An isoleucine on an exposed strand sits at the centre of this site on the glycine cleavage system H protein from Metamycoplasmataceae. The binder is an antibody Fv, numbered sequentially along each chain. All structures and binding outcomes come from a computer model, not from measurement.

Target: MKKFANYLIVEKENNDYIVSMSPELQDDIGSVWYLKLHEEKSDVSAGEVIIDLEASKTIASIKVPLSGKIIEWNKEAVETPKDLSSASRDKNWLVKMTNVDPKEFENLEDY

Starting design: VH: EVQLVESGGGLVQPGGSLRLSCAASGFTFSRHIMNWVRQAPGKGLEWVGEILPEIDDYTTHYAESVKGRFTISRDDSKNSLYLQMNSLKTEDTAVYYCARQPPHVYNVDNPYDREDPWGQGTTVTVSS VL: DIVMTQTPLSLSVTPGQPASISCKSSQSLLDVLGLSWLNWVLQKPGQSPQRLIYEGSNRDSGVPDRFSGSGSGTDFTLKISRVEAEDVGVYYCMQDKSFLTFGQGTKLEIK

Predicted structure:
Amino acid sequence: MKKFANYLIVEKENNDYIVSMSPELQDDIGSVWYLKLHEEKSDVSAGEVIIDLEASKTIASIKVPLSGKIIEWNKEAVETPKDLSSASRDKNWLVKMTNVDPKEFENLEDY
Amino acid sequence: EVQLVESGGGLVQPGGSLRLSCAASGFTFSRHIMNWVRQAPGKGLEWVGEILPEIDDYTTHYAESVKGRFTISRDDSKNSLYLQMNSLKTEDTAVYYCARQPPHVYNVDNPYDREDPWGQGTTVTVSS
Amino acid sequence: DIVMTQTPLSLSVTPGQPASISCKSSQSLLDVLGLSWLNWVLQKPGQSPQRLIYEGSNRDSGVPDRFSGSGSGTDFTLKISRVEAEDVGVYYCMQDKSFLTFGQGTKLEIK
């Protein structure tokens, strides 16, 4: 089940939630060449900035689409930012979250 | 401060060739999409073409009116953009500007300088 | 290609009076982050073009607040609340979402 929020894709995996780049976001920003993960954050509210990125067409801050706890960051993308421009979820994922209210997820628009 | 300085214009006969240069400073040239724009005497602004940065493999695109005759290149180590013009026609007579496509900025508290100045341009005259 | 259509193509204004220029794009200029990739550029007599407005409504540094941009998607307007003699020149709308394309220009003259 894929959901769409803040132009990101959110997928539930067991009790965890994976947040990834969407093709729509990728097309508008261009190829990503730099990102900074706000790894000091753990418990977040929806709308908080979690990632800064620079791409060929856009400089942007990415806001987390759900409240919860960030338990994993795509740290490999810091070394290879072009991964976020890939069509592969194995490369273009951003964060893994837990402690998400399932109703908040269910209320997101279907992708 | 962002600066763009065009050079290499001049008088050339139809069928001739000319190479324009654009010197860039005040920004990280290698990260930006760069464009050539021209203006024929008494006419409006017309896009000529673009060249993407290295991360996009220096891909180029051209207006139909110049495709096959003009070639855009860049040298990131010299902060320089080039326009090679071949098989020139009288219709190519114009002032040629180089232009940076500035990135759009979203949700950044201390945004980069958003100035997008144009240079003075360089004049190309194609006549017998 | 995105086609930009400006109206009017010529405008003669008494100093101190307002002016308004319309620009329509053949495709939406709105990105997924909510930014409209529409610029207003002024070319004063004998000078190089200079950008006045970016992203539909944001004034560049040093541009007087009598200039305002509005609109979204496909329909955009540049307004000058009180025209001054220094405002003469040709105004272009320009999109930078897909290559660069310009409107035909609007020549502003003082009456």

Initially, CDR-H3 pairs its backbone with the target strand around that isoleucine, I59. CDR-H1 and CDR-H2 meet target W33, while CDR-L1 lies against the helix carrying target L25 and D28. The starting design serves as the current lead until a candidate beats it.

## Candidate 1

Problem: How does VH R31L + VH H104F compare with the start?

Solution: Predicted binding is weaker. VH L31 still touches target W33, and VH F104 keeps the backbone hydrogen bonds to target K57 and I59. CDR-L1 loses some packing on target L25 and D28, which may matter, but the edited residues' own contacts do not explain the decline.

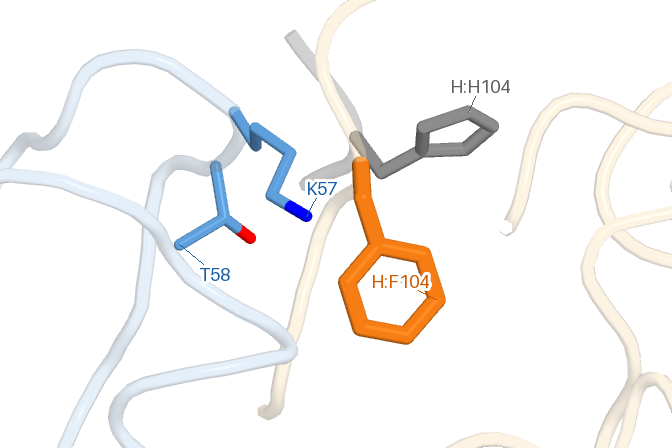
VH H104F is shown near target K57 and T58, with the old side chain gray, the new one orange and target residues blue. Each close-up shows one of several predicted models, with close polar atoms joined by dashes; the text goes by what most predictions agree on, which may be fewer bonds.

## Candidate 2

Problem: What follows from VH D56K + VH Y106L?

Solution: Predicted affinity is far lower. In the current lead, VH D56 hydrogen-bonds to target S31 and S56, while VH Y106 pairs with the strand and rests on target A60. Lysine cannot accept hydrogen bonds as aspartate does, a possible cause, but the model cannot place this candidate reliably.

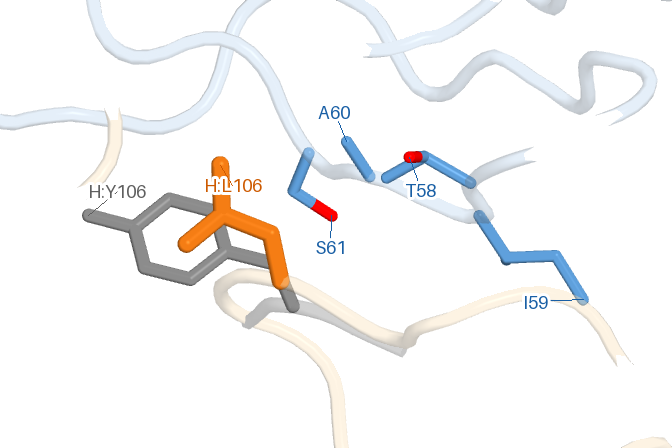
VH Y106L appears beside target T58, I59, A60 and S61.

## Candidate 3

Problem: Does VH R31Y + VH Y112M change the prediction?

Solution: It comes out about level. Tyrosine takes over the arginine's contact with target W33. VH M112 gives up the packing on target I59, and VH D56 loses its bond to target S56. These losses may be minor or offset, and neither edit is kept.

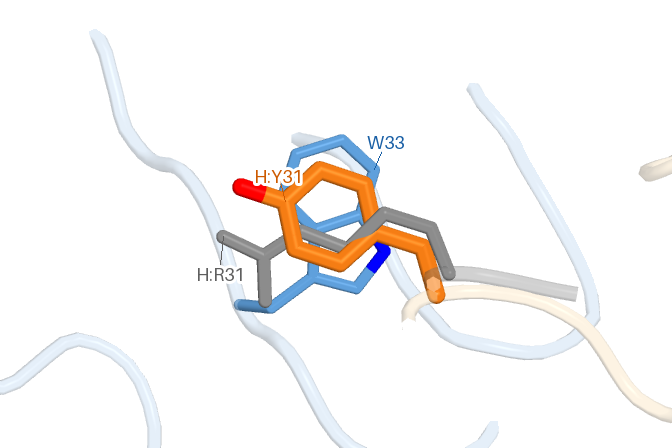
VH R31Y is drawn with target W33.

## Candidate 4

Problem: How does VH Y106H + VL D31N fare?

Solution: It comes out ahead in the prediction and becomes the current lead. Histidine preserves the backbone bonds to target I59 and S61 and the contact with A60. VL N31 still touches target D28, but without a negative charge facing it. Relief of that repulsion plausibly outweighs the backbone bonds lost from VH N107 to target S61 and VL V32 to target Y7, though neither edit is tested alone.

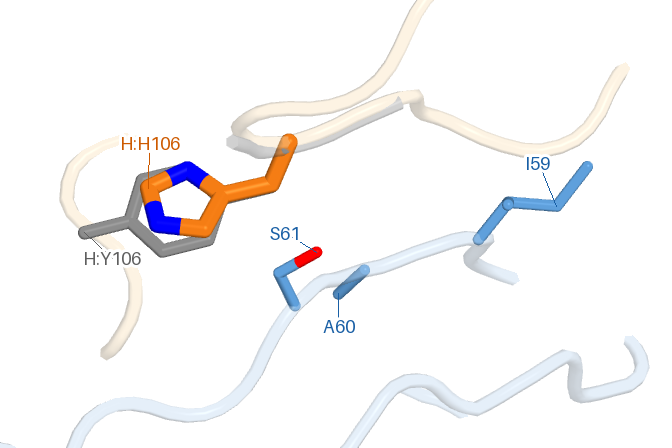
VH Y106H lies alongside target I59, A60 and S61.

## Candidate 5

Problem: What is the effect of VH P53S + VH H106S + VH V108Y?

Solution: The set is expected to reduce affinity sharply. VH S106 keeps its backbone bond to target I59 but loses S61 and A60, and VH Y108 lacks the valine's packing on target I59. VH position 53 only grazes target S56 either way. A loosened hold on the strand is a likely cause, alongside some lost CDR-L1 packing.

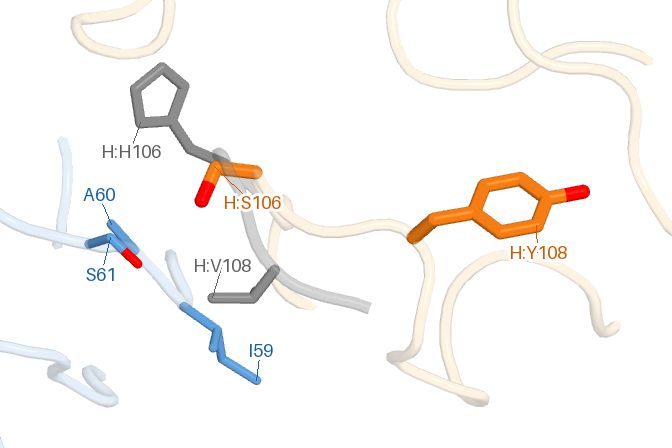
VH H106S + VH V108Y is shown with target I59, A60 and S61.

## Candidate 6

Problem: Where does VH R31G + VL L33F stand against the current lead?

Solution: It is far inferior by the score. Glycine has no side chain to lay on target W33. VL F33 keeps target L25 and reaches I29, T58 and A60 but leaves Y7, while VH H106 loses target A60 and VL N31 loses target D28. Uncovering the tryptophan and crowding by the new ring could both contribute.

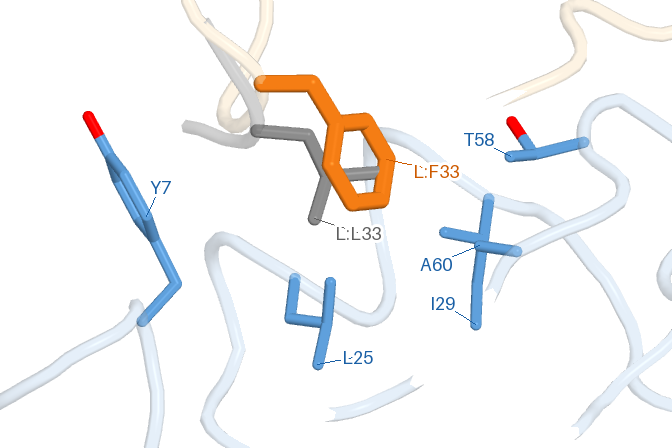
VL L33F sits among target Y7, L25, I29, T58 and A60.

## Candidate 7

Problem: What does VH R31Y + VH N107W do?

Solution: Predicted binding is much weaker. VH W107 packs against target A60, S61 and K63, where asparagine made scant contact, but VH H106 loses its backbone bond to target S61 and VH V108 leaves target I59. VH Y31 still meets target W33, as in the neutral candidate 3, so disruption by the bulky tryptophan seems the likelier cause.

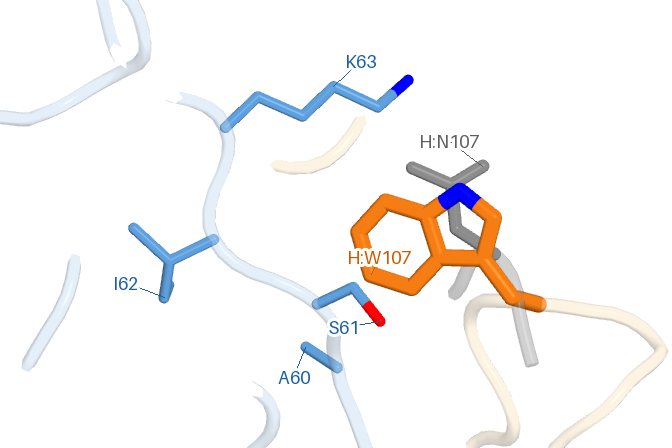
VH N107W is drawn beside target A60, S61, I62 and K63.

## Candidate 8

Problem: How does the model judge VH P103K + VH N107G + VH V108S?

Solution: Predicted affinity is higher, and all three edits carry forward. Proline lay against target K57, T58 and I59; the longer lysine touches S56, K57 and I59 and hydrogen-bonds to the target A55 backbone. VH G107 gains a backbone bond to target S61, perhaps through glycine's flexibility, and VH I33 now meets target K57. Together these gains seem to outweigh the packing on target I59 that VH S108 gives up.

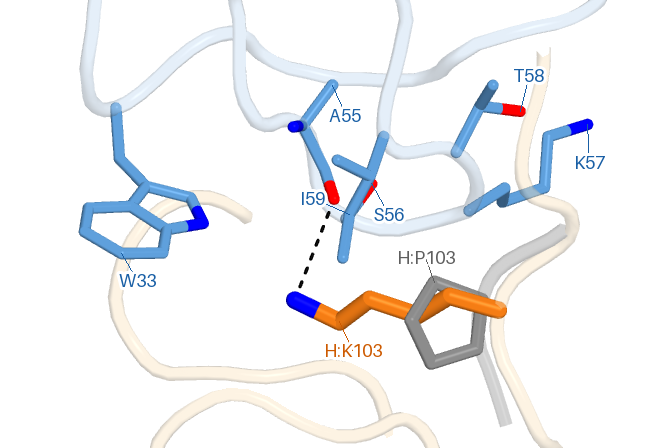
VH P103K appears with target W33 and the stretch from A55 to I59.

## Candidate 9

Problem: What happens with VH V105I + VL N31F?

Solution: The pair falls far behind in the prediction. VH position 105 only brushes target I59 with either residue. VL F31 keeps target D28 and adds T58, but the VH G107 bond to target S61 disappears, as does some packing on target K57 and E24. A large nonpolar ring may fit poorly beside the acidic helix.

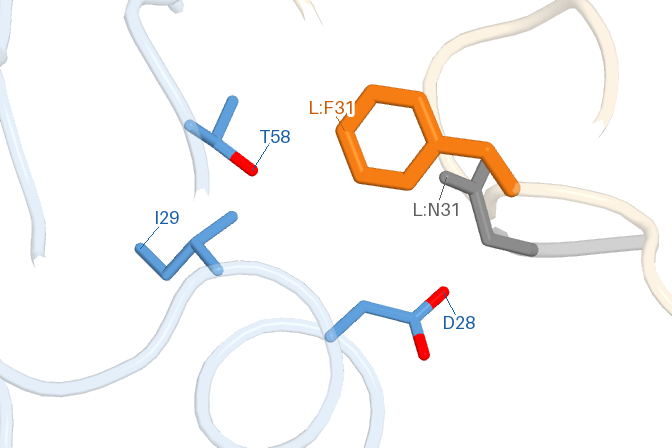
VL N31F is shown near target D28, I29 and T58.

## Candidate 10

Problem: How does VH R31Y + VL L33M compare?

Solution: It is inferior by the score. VH Y31 stays on target W33, and VL M33 retains the leucine's contacts with target Y7 and L25 while adding A60. With nothing visibly lost, the contacts leave this result unexplained.

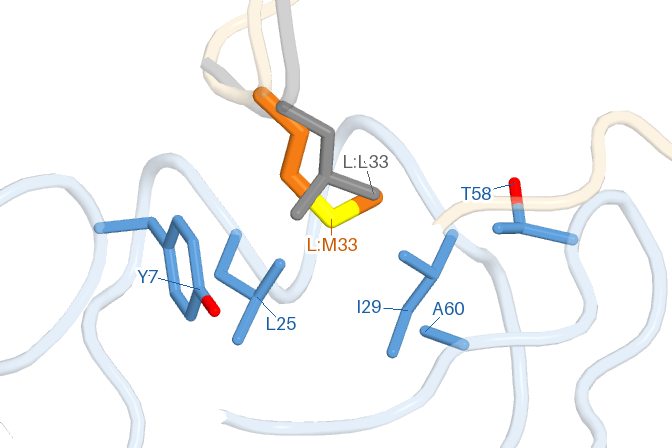
VL L33M is pictured with target Y7, L25, I29, T58 and A60.

## Candidate 11

Problem: What should be expected of VH H104W + VL L33D?

Solution: Predicted affinity is much lower. VH W104 keeps its backbone pairing and adds packing on target D28 and T58, but VL D33 abandons target Y7 and L25. VH contacts with target K57, I59 and S61 also thin out. A carboxylate probably suits that hydrophobic patch poorly, although the tryptophan may share the blame.

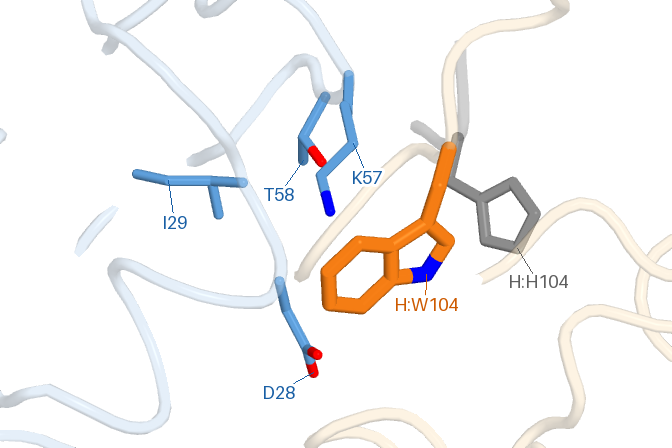
VH H104W lies near target D28, I29, K57 and T58.

## Candidate 12

Problem: Where does VH Y112D + VL V32L land?

Solution: It lands far behind in the prediction. VH D112 loses the tyrosine's packing on target I59. VL L32 gains a backbone bond to target Y7 but leaves L25, and VL N31 and W37 both slip off target D28. Candidate 3 tolerates losing the same I59 contact, so the added charge or the disturbed CDR-L1 may matter more.

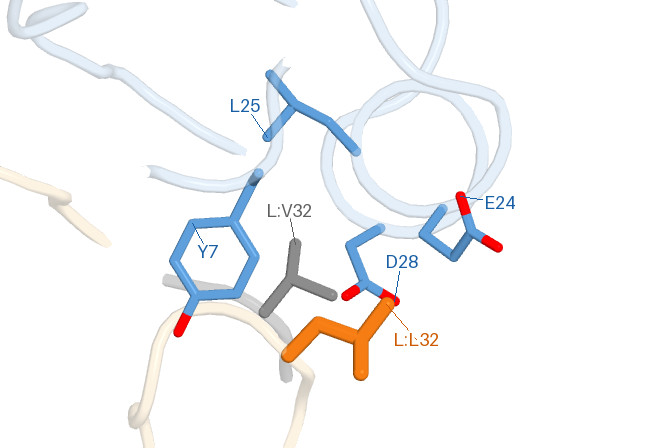
VL V32L is drawn with target Y7, E24, L25 and D28.

## Candidate 13

Problem: What comes of VH R31Q + VH N110S?

Solution: Predicted binding is essentially unchanged, so the current lead stays. Glutamine still covers target W33, and VH position 110 trades a glancing contact with target E54 for one with I59. VL W37 leaves target D28 without evident net cost.

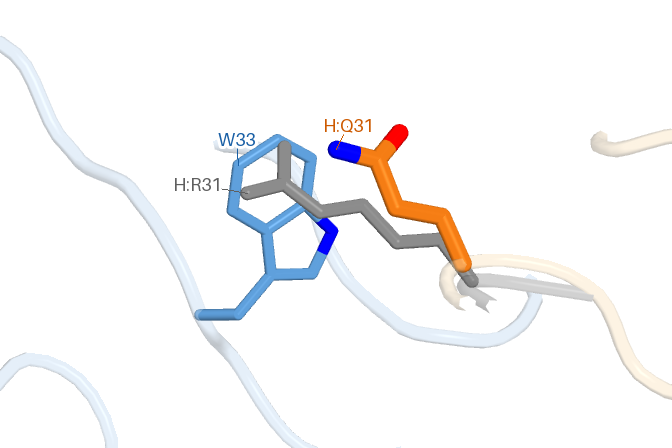
VH R31Q appears next to target W33.

## Candidate 14

Problem: How does VH R31M + VH H106W perform?

Solution: These edits are expected to reduce affinity. VH M31 keeps target W33, and VH W106 keeps target I59, A60 and S61. Elsewhere, VL V32 gains a bond to target Y7, but VH I33, D56 and K103 lose contacts with target K57, S56 and I59, respectively. The larger ring may shift the surrounding loops.

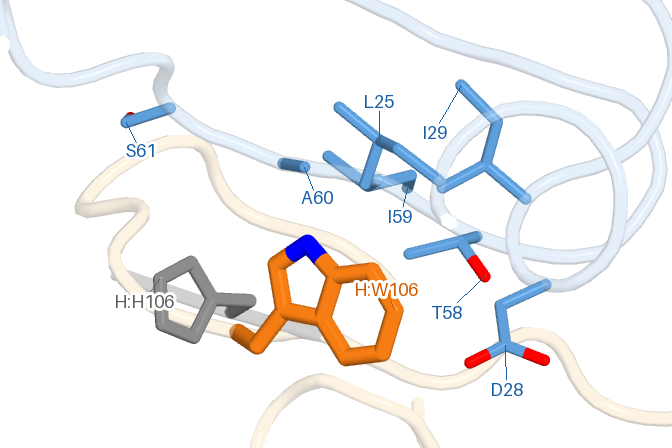
VH H106W is shown with target L25, D28, I29 and T58 through S61.

## Candidate 15

Problem: What results from VH K103M + VL W37Y?

Solution: Predicted binding is stronger, making this the current lead. Where tryptophan merely touched target D28, VL Y37 hydrogen-bonds to both its side chain and its backbone. VH M103 lies along target S56, K57 and T58, giving up A55 and I59, and VH D56 loses its bond to target S56. The tyrosine hydroxyl is an appealing explanation, but the methionine's share cannot be separated.

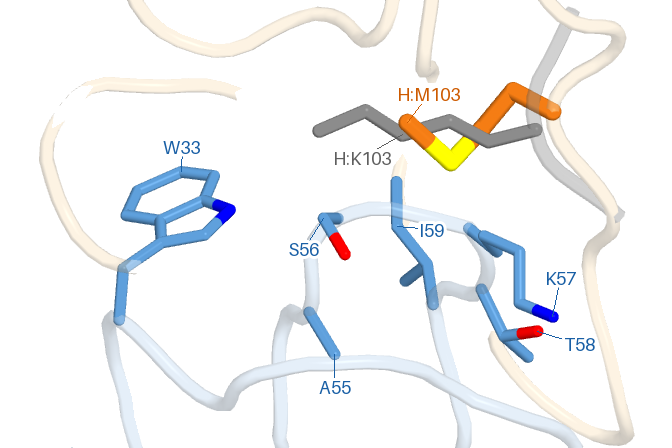
VH K103M is pictured with target W33 and A55 through I59.

## Candidate 16

Problem: How does VH I55V + VH H106Y + VH Y112E measure up?

Solution: By the score, it is greatly inferior. The shorter VH V55 keeps target S31 and W33 but loses both packing and a backbone bond to K82. VH Y106 preserves the strand pairing, while VH E112 and N110 lose target I59. The lost contacts and an acid near the hydrophobic isoleucine are both plausible causes.

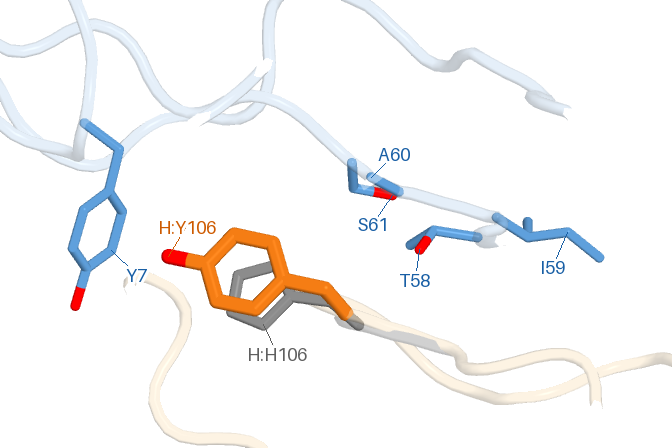
VH H106Y appears with target Y7 and T58 through S61.

## The resulting design

Candidate 15 is the best overall, far ahead of the start in the prediction. It carries VH P103M + VH Y106H + VH N107G + VH V108S + VL D31N + VL W37Y.

Final design: VH: EVQLVESGGGLVQPGGSLRLSCAASGFTFSRHIMNWVRQAPGKGLEWVGEILPEIDDYTTHYAESVKGRFTISRDDSKNSLYLQMNSLKTEDTAVYYCARQPMHVHGSDNPYDREDPWGQGTTVTVSS VL: DIVMTQTPLSLSVTPGQPASISCKSSQSLLNVLGLSYLNWVLQKPGQSPQRLIYEGSNRDSGVPDRFSGSGSGTDFTLKISRVEAEDVGVYYCMQDKSFLTFGQGTKLEIK

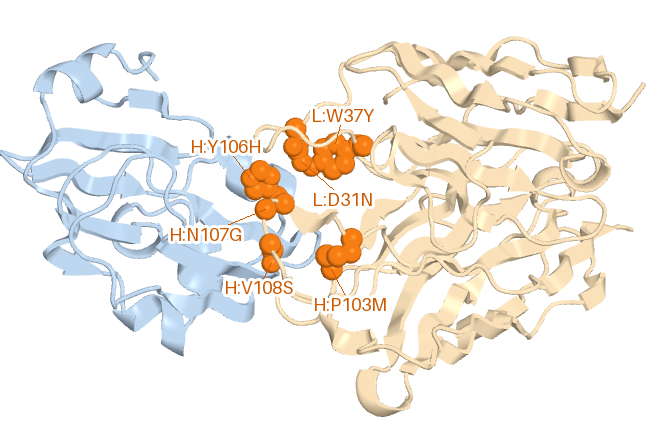
The whole final complex shows the target in pale blue, the binder in pale orange and side chains that differ from the start as orange spheres.

## What this target wants

The predictions favor a CDR-H3 that bonds through its backbone to target K57, I59 and S61, using VH H104, H106 and G107. Small residues at VH 107 and 108 and a long, flexible side chain at VH 103 accompany improvement, though always as combined edits.

At target D28, the predictions favor neutral polar partners, VL N31 and Y37, beside modest aliphatic residues, VL V32 and L33, on target Y7 and L25. Across the site, the best design retains VH I55 against target W33 and K82, VH D56 bonded to target S31, and VH Y112 on target I59. VH 31 reaches target W33 with various side chains, but not with glycine.

The predictions argue against acids at VL 31, VL 33 and VH 112, and against bulky rings at VL 31, VL 33 and VH 107. Those rings add contacts of their own, yet each appears in a candidate that loses established contacts and has much lower predicted affinity.